# Nanobody replacements against an Oleidesulfovibrio Hpt domain

A tryptophan sits on the largely helical surface of the target, an Hpt domain protein from Oleidesulfovibrio, in a site that mixes greasy side chains with acids and arginines. The binder is a 125-residue nanobody with three variable loops, CDR1 to CDR3. All structures and binding effects here are computed, and none is measured.

Target sequence: MATRPMELPVFAPDEAAQHLGLRREDVLYLAGMFLQDVKAWRETLETVAVQPDLLRAAAHRLKGEAANLGAQALRAAAFALESAILSGSCRVQTEELRLALLAELEAFAQEMHDGWQGKEAGVSKVTD

Starting nanobody: EVQLLESGGGLVQPGGSLRLSCAASGRTSSILIMGWFRQAPGKGREFVATIYWIDGSTYYGDSVKGRFTISRDNSKNTAYLQMNSLRAEDTAVYYCAAFARDRGDDGFFELYFYWGQGTQVTVSS

Computed backbone of the complex, before any changes:
Amino acid sequence: MATRPMELPVFAPDEAAQHLGLRREDVLYLAGMFLQDVKAWRETLETVAVQPDLLRAAAHRLKGEAANLGAQALRAAAFALESAILSGSCRVQTEELRLALLAELEAFAQEMHDGWQGKEAGVSKVTD
Amino acid sequence: EVQLLESGGGLVQPGGSLRLSCAASGRTSSILIMGWFRQAPGKGREFVATIYWIDGSTYYGDSVKGRFTISRDNSKNTAYLQMNSLRAEDTAVYYCAAFARDRGDDGFFELYFYWGQGTQVTVSS
Repeated sequence: MATRPMELPVFAPDEAAQHLGLRREDVLYLAGMFLQDVKAWRETLETVAVQPDLLRAAAHRLKGEAANLGAQALRAAAFALESAILSGSCRVQTEELRLALLAELEAFAQEMHDGWQGKEAGVSKVTD
Repeated sequence: EVQLLESGGGLVQPGGSLRLSCAASGRTSSILIMGWFRQAPGKGREFVATIYWIDGSTYYGDSVKGRFTISRDNSKNTAYLQMNSLRAEDTAVYYCAAFARDRGDDGFFELYFYWGQGTQVTVSS
């Protein structure tokens, strides 16, 4: 009876569309706009790395963005970091979670970049 | 912040027409998409129509294609939904929505989702 760990998708646009009441293509558009923010998010997570209150606030905001966009793995990483800070976890654990969050941010950006480039070049890879 | 003011709902006979308006105010330069969604009694929220603010592209739910037309007036930051050939199954509360991307005080962009209060449309003989 299924004991495999649940793996969260990097991007679940159909679930996000259902949650928001939008078309899948609207979610893709919104996710593409988020790509313009990835550098700023990376810089923020680096800048506030040793400032727990600011890091928690950044994680909280990114969790909300990720939830709206169907970036489920990113949301989970942001939630884990926020939760660890709120529970007083040590700096080693918090830093590991911050790096994991950065890794999921990059994974989401790469997923959107591949689909976004295909859309701009007329390739319909993600439409089916 | 963006605030949405809806108008134009009401009671209409089958086959009739109504026009909904949604005026956006506040930080309206950040709007990416405006649209309408509807919720009939006992049902979930259903996508009706969206218009992309940058280029005017429009998209419609299958149940309303050919009968409803979404349009915009960028100078008034207002979206319009013209509803023709109305049917009983179009009876619902219609919600205006705006989806925006704006730069926060911390220097990076965020996505914001704004919803109107809803306006009742009733199609009944």

Residues are numbered sequentially along each chain, without an antibody numbering scheme. Every replacement is in the nanobody, and each mutant is built on and compared with the reference, the best design so far. The first reference is the starting nanobody, which the model cannot place on the target with confidence.

## 1. Y52V/Y59R/L111G

Y52V/Y59R/L111G is predicted to be harmful. Two CDR2 tyrosines give way to a small branched side chain and a positive one, and CDR3 loses a leucine. Neither design has a reliable pose, so contacts cannot explain the decline.

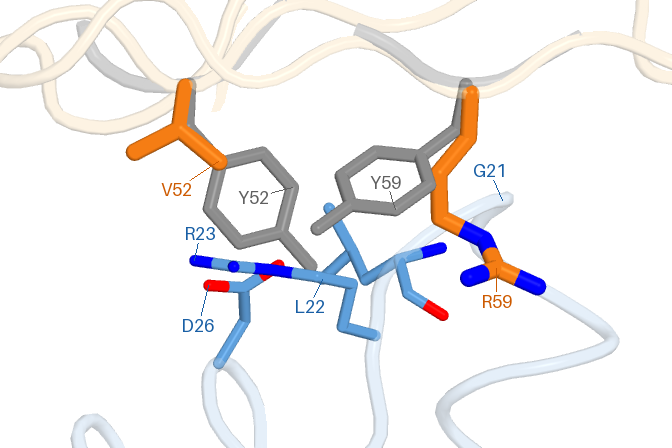
Y59R and Y52V near target Leu22, Arg23 and Asp26, with the old binder laid onto the new pose, old side chains in gray, new ones in orange and target residues in blue. In every panel, a dashed line is a polar contact in that particular model; the text goes by what most predictions agree on, which may be fewer bonds.

## 2. I33W/T50D

The calculation disfavors I33W/T50D. It puts a bulky ring in CDR1 and an acid in CDR2, but the placement remains uncertain and offers no structural explanation. The starting nanobody is still the reference.

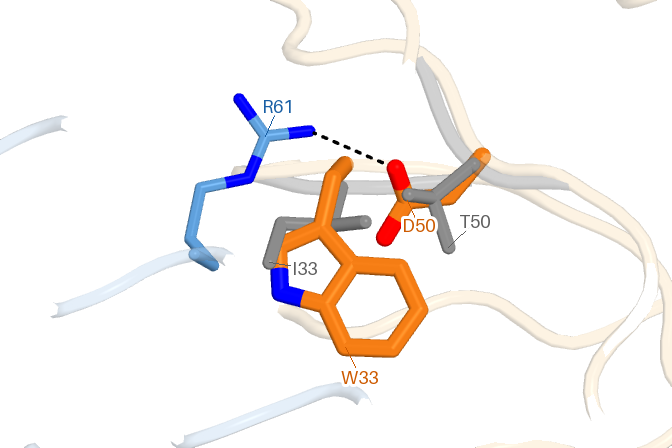
I33W and T50D with target Arg61, the old binder laid onto the new pose.

## 3. Y52H/D105Y

With Y52H/D105Y, the nanobody is far more likely to bind, by the model. A confident pose appears, in which His52 of CDR2 hydrogen-bonds to the target's Asp26 and rests against its Tyr29. Histidine plausibly suits this spot because one compact ring offers both a hydrogen-bond donor and a flat packing face.

Tyr105 in CDR3 makes no consistent contact, although removing an acid there could matter too. Both replacements enter the reference.

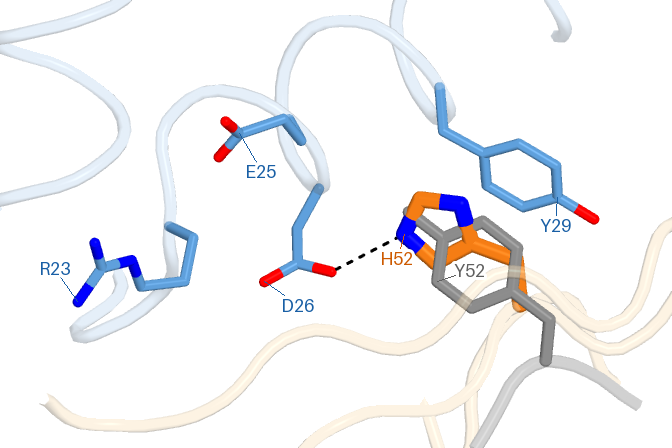
Y52H with target Arg23, Glu25, Asp26 and Tyr29.

## 4. I33L/D106G/F108L

The predicted effect of I33L/D106G/F108L is positive. In CDR1, Leu33 covers the same target residues as the isoleucine: Asp26, Tyr29 and Leu30. In CDR3, Gly106 gives up the aspartate's salt bridge to target Arg61. Leu108 keeps the phenylalanine's contacts with target Trp41 and Thr44, but trades Ala58 and Arg61 for Ala40.

Elsewhere, binder Leu32, Phe37 and Glu110 gain packing on target Tyr29, Leu22 and Glu65, respectively. Binder Asp62 loses a salt bridge to Arg23, and binder Arg101 loses a hydrogen bond to the Met33 backbone. Better overall packing may outweigh these polar losses, though no single replacement can be credited. All three are carried forward.

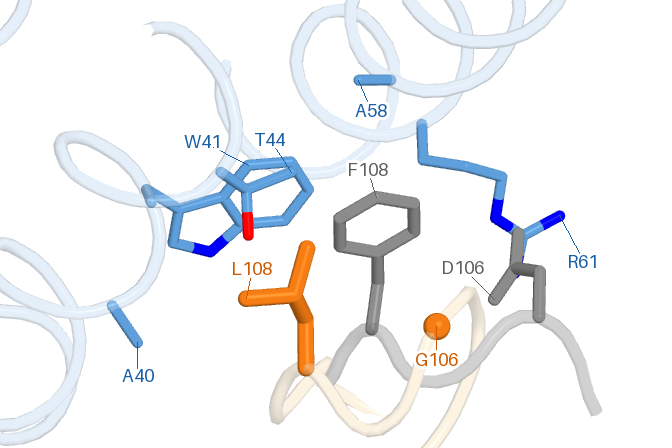
F108L and D106G with target Ala40, Trp41, Thr44, Ala58 and Arg61.

## 5. Y105F/F109R

Y105F/F109R is predicted to be harmless, with no clear gain. Tyr105 lies against target Arg61 in the reference, and Phe105 extends that contact to Ala57 and Ala58. Binder Phe109 only grazes the target, whereas Arg109 forms a salt bridge with its Asp37. The added contacts bring no net benefit, perhaps because an exposed ion pair must compete with water. The reference stands.

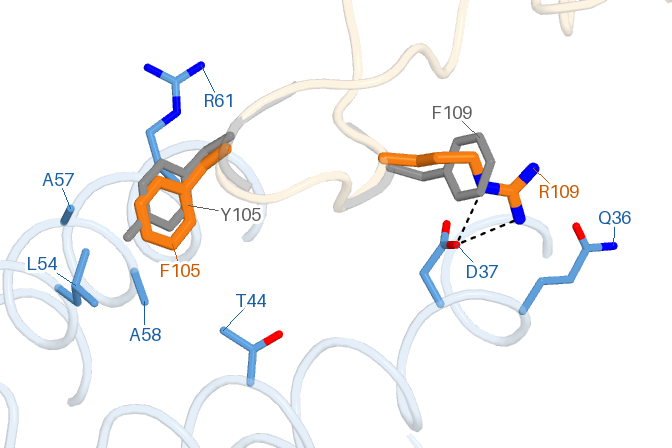
Y105F and F109R with target Asp37, Ala57, Ala58 and Arg61.

## 6. I54V/R101Y/L111F

I54V/R101Y/L111F is strongly disfavored by the calculation. Binder Ile54 packs against target Met33 and makes a backbone hydrogen bond to Tyr29, and the shorter valine keeps neither. Tyr101 touches target Met33 and hydrogen-bonds to Asp37, but cannot reproduce the arginine's salt bridge to that acid. Binder Leu32 also slips off target Leu30.

Phe111, by contrast, adds target Phe34 and Leu69 to the leucine's contact with Leu30. The losses at positions 54 and 101 therefore seem the likelier cause, and the mutant is set aside.

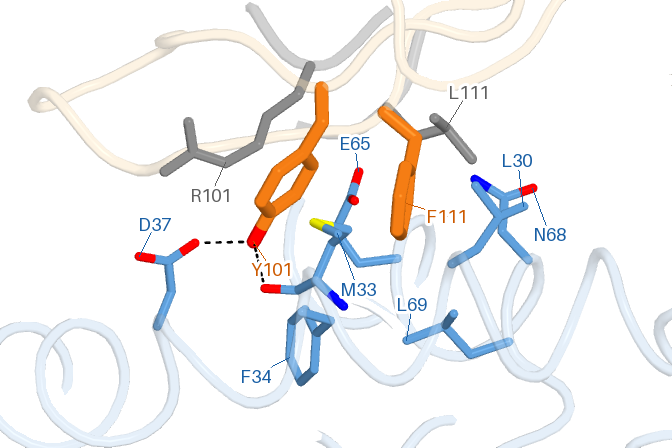
L111F and R101Y with target Leu30, Met33, Phe34, Asp37 and Leu69.

## 7. Y105L/F109W/F113E

Y105L/F109W/F113E has a large negative predicted effect, and the model no longer settles on a pose. The mutant removes the ring beside target Arg61, enlarges a side chain that had little contact, and puts an acid where binder Phe113 met target Leu20. A charge against leucine is a plausible liability, but the three changes cannot be separated.

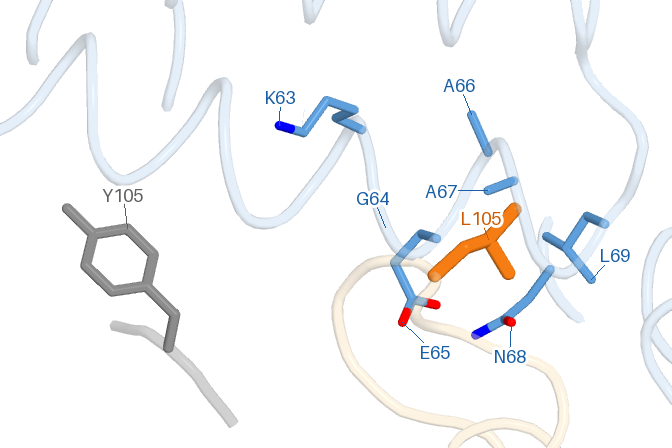
Y105L, with the mutant laid onto the reference pose and target Lys63 through Leu69 drawn.

## 8. L108F/F113I

The calculation is essentially indifferent to L108F/F113I. Binder Phe108 again reaches target Ala58 and Arg61 in place of Ala40, while keeping Trp41 and Thr44. Ile113 only brushes target Leu20, but binder Leu111 picks up that contact. The Asp62 salt bridge to target Arg23 returns, and binder Leu32 leaves Tyr29.

These hydrophobic exchanges appear to balance, suggesting some latitude at both positions. The reference is unchanged.

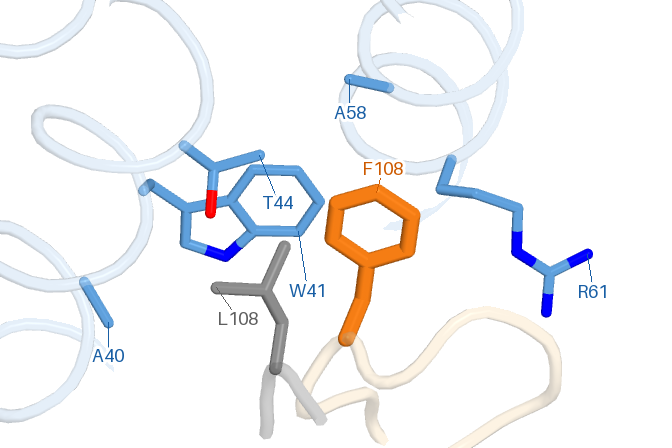
L108F with target Ala40, Trp41, Thr44, Ala58 and Arg61.

## 9. Y105I/F109N/E110Y

The Y105I/F109N/E110Y mutant is less likely to bind, by the model. Ile105 loses the tyrosine's hold on target Arg61, and Asn109 stays as marginal as the phenylalanine. Tyr110 still lies against Arg61 but forfeits the glutamate's salt bridge. It also removes a like-charge approach to target Glu65, evidently without rescuing the mutant.

Binder Trp53 and Phe99 gain contacts, while Leu32, Leu111 and Phe113 lose packing. The weakened grip around Arg61 may contribute to the decline, and nothing is retained.

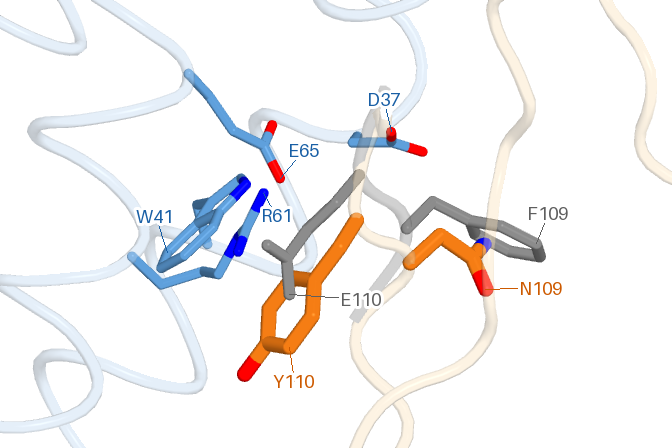
E110Y and F109N with target Asp37, Trp41, Arg61 and Glu65.

## 10. H52Y/L108F

H52Y/L108F is predicted to be very harmful. No dependable pose remains, so the contacts of binder His52 with Asp26 and Tyr29, and of binder Leu108 around Trp41, have no counterparts to inspect. Because Phe108 is tolerated in mutants 3 and 8, suspicion falls on Tyr52. Its longer side chain may not fit where histidine reaches the target's aspartate.

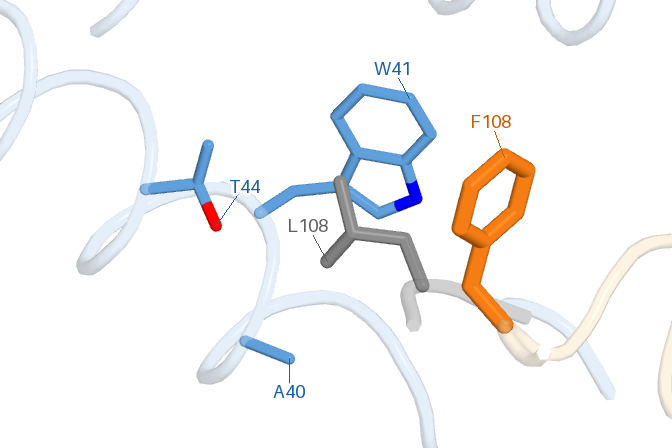
L108F beside target Ala40, Trp41 and Thr44, with the mutant laid onto the reference pose.

## 11. Y105S/F113T

The calculation weighs heavily against Y105S/F113T, and the placement again becomes uncertain. Two CDR3 rings, one against target Arg61 and one against Leu20, become small hydroxyl-bearing side chains. Serine and threonine probably offer too little nonpolar surface to cover those patches, though their shares of the loss are unknown.

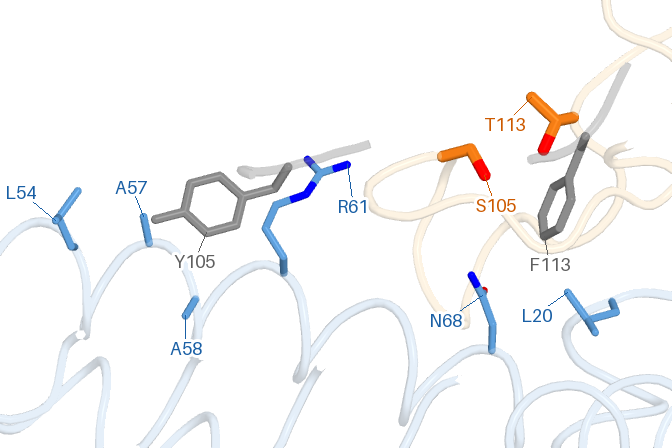
Y105S and F113T with target Leu20, Ala57, Ala58, Arg61 and Asn68, the mutant laid onto the reference pose.

## 12. Y105W/L111F

Y105W/L111F is predicted to be helpful. Where the tyrosine touched only target Arg61, Trp105 spans Thr44, Ala57, Ala58 and Arg61. Small target side chains leave room for a broad indole, and arginine packs well along aromatic rings. Phe111 keeps the leucine's contact with target Leu30 and its backbone hydrogen bond to Glu65, while reaching Phe34 and Leu69.

Both rings seem to fill available hydrophobic space, and both join the reference. Phe111 makes the same contacts in mutant 6, which supports blaming the other replacements there.

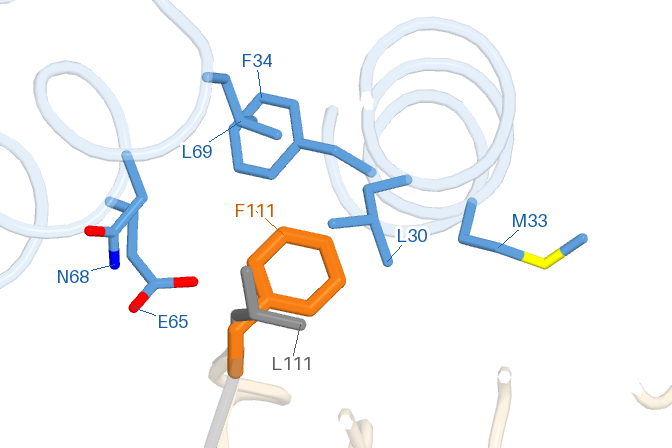
L111F with target Leu30, Met33, Phe34, Glu65, Asn68 and Leu69.

## 13. W105D/L108G

W105D/L108G makes binding much less likely, by the model. Asp105 hardly reaches target Arg61 and forms no salt bridge, despite the opposite charge. Gly108 has no side chain to replace the leucine against target Ala40, Trp41 and Thr44, and binder Phe113 loses Asn68.

Binder Arg101 regains its hydrogen bond to the Met33 backbone, and Glu110 packs against Arg61. These gains apparently cannot offset uncovering the surface around Trp41 and the alanines, so the reference holds.

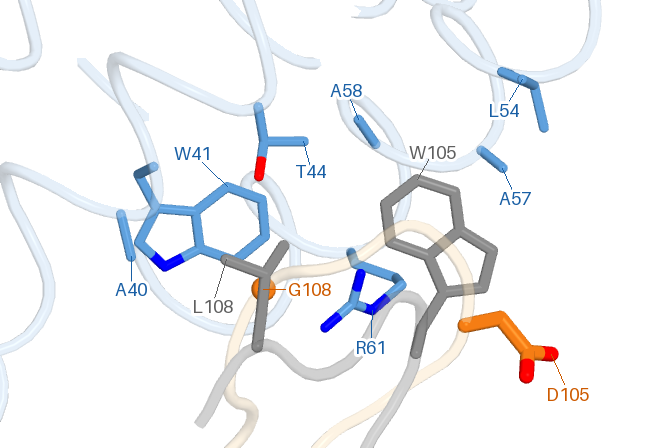
W105D and L108G with target Ala40, Trp41, Thr44, Ala57, Ala58 and Arg61.

## 14. I54D/W105Y/E110S

The predicted effect of I54D/W105Y/E110S is strongly negative. Asp54 hydrogen-bonds to and packs against target Tyr29 but abandons Met33, a natural partner for isoleucine. Tyr105 merely skims Arg61, losing the tryptophan's wider footprint. Ser110 drops the Arg61 salt bridge and scarcely meets Glu65. Each replacement gives something up, so the loss may well be shared.

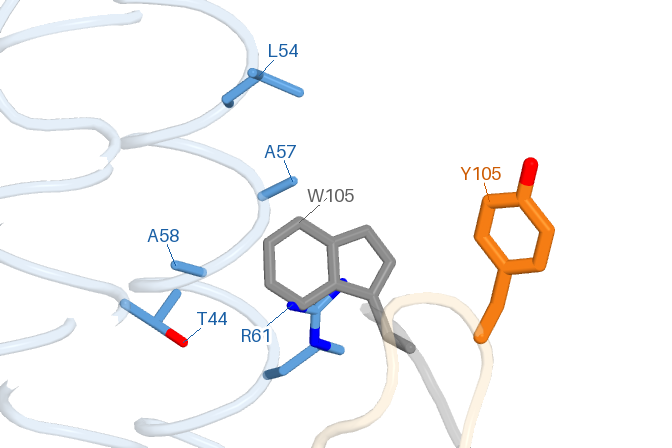
W105Y with target Thr44, Leu54, Ala57, Ala58 and Arg61.

## 15. R101K/F109Y

R101K/F109Y comes out neutral in the calculation. Lys101 preserves the salt bridge to target Asp37 and adds hydrogen bonds to Gln36 and the Met33 backbone. Tyr109 packs against Asp37, which the phenylalanine only grazed. The result suggests that either positive side chain serves at position 101, but the extra contacts give no clear advantage, and the reference stays.

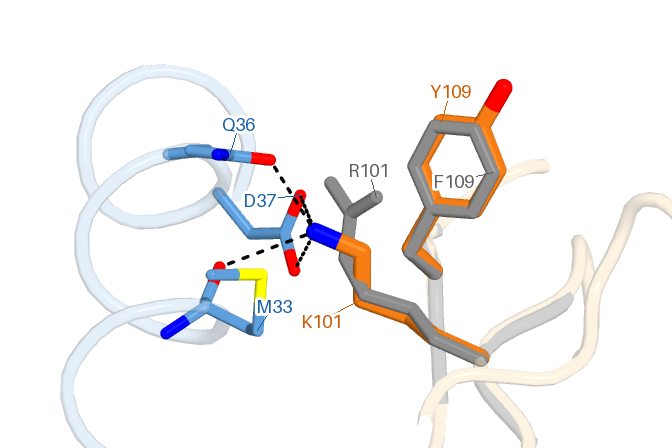
R101K and F109Y with target Met33, Gln36 and Asp37.

## 16. L32Y/Y59N

L32Y/Y59N is sharply disfavored by the calculation. In CDR1, Tyr32 keeps the backbone hydrogen bond to target Tyr29 and the contact with Met33, but packs on Tyr29 instead of Leu30. In CDR2, Asn59 trades the tyrosine's contact with target Glu25 for packing on Arg23 and a hydrogen bond to Asp26.

Binder Leu33 also loses Leu30, and binder Ile54 loses Met33. The larger ring may be prying its neighbors off this hydrophobic patch, although Y59N could contribute. Neither replacement is kept.

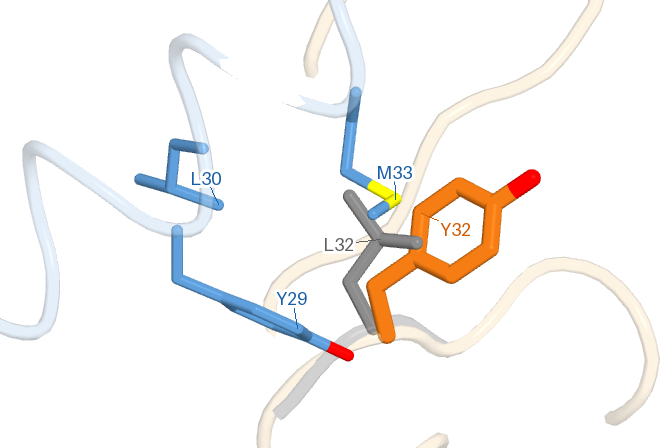
L32Y with target Tyr29, Leu30 and Met33.

## 17. E110Q/F111W

E110Q/F111W is predicted to be severely harmful, and the model finds no convincing pose. Glutamine lacks the charge that paired binder Glu110 with target Arg61. Tryptophan may be too large for the space Phe111 occupies among target Leu30, Phe34 and Leu69. Either could account for the result.

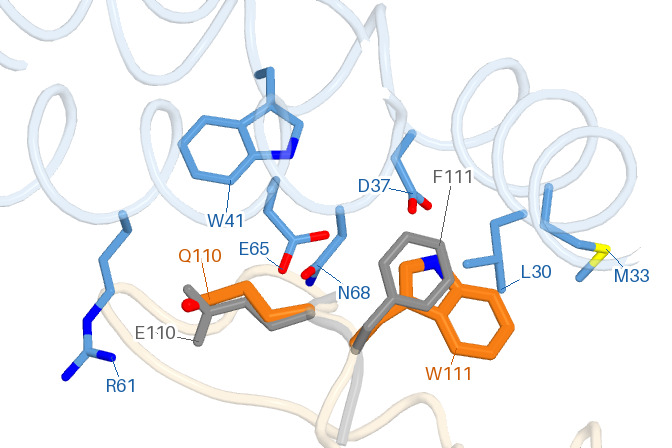
F111W and E110Q with target Leu30, Met33, Trp41, Arg61 and Glu65.

## What the target asks of a binder

The best design is mutant 12, which carries I33L/Y52H/D105W/D106G/F108L/L111F relative to the start. It has a confident modelled interface and is far more likely to bind, by the model, than the starting nanobody.

Final nanobody: EVQLLESGGGLVQPGGSLRLSCAASGRTSSILLMGWFRQAPGKGREFVATIHWIDGSTYYGDSVKGRFTISRDNSKNTAYLQMNSLRAEDTAVYYCAAFARDRGWGGLFEFYFYWGQGTQVTVSS

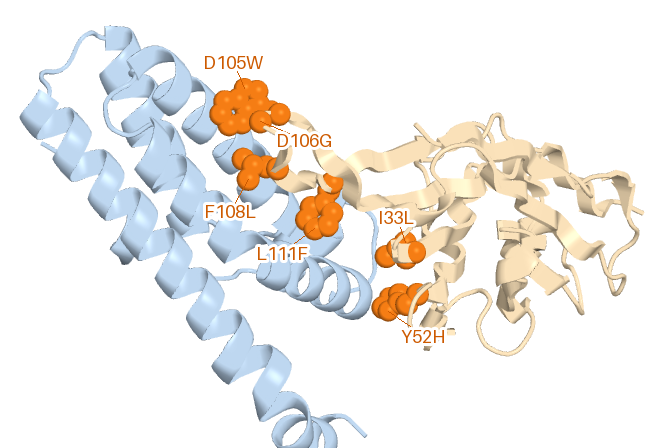
The whole final complex, with the target in pale blue, the binder in pale orange and side chains that differ from the start as orange spheres.

Along the target's Asp26-to-Met33 helix, the predictions favor histidine at binder position 52 and aliphatic side chains at 32, 33 and 54. His52 and Thr50 both hydrogen-bond to Asp26, while Leu32, Leu33 and Ile54 cover Tyr29, Leu30 and Met33. The binder's framework Phe37 and Phe47, together with Phe99, enclose target Leu22, though these positions are not varied.

In CDR3, the predictions favor tryptophan at 105 over the target's alanines and Arg61, and leucine or phenylalanine at 108 against Trp41. They also favor phenylalanine at 111 among Leu30, Phe34 and Leu69, and a hydrophobic residue at 113 near Leu20. The preferred charges are arginine or lysine at 101 for target Asp37 and glutamate at 110 for Arg61, despite nearby Glu65. Position 109 appears less demanding.

Since every replacement is tested in combination, these preferences remain inferences. The predictions argue against small or polar residues on the hydrophobic patches, against removing the charge at 101 or 110, and against tyrosine at 32 or 52 and tryptophan at 111. They favor side chains sized to the available surface, and an added salt bridge or hydrogen bond does not reliably improve a design.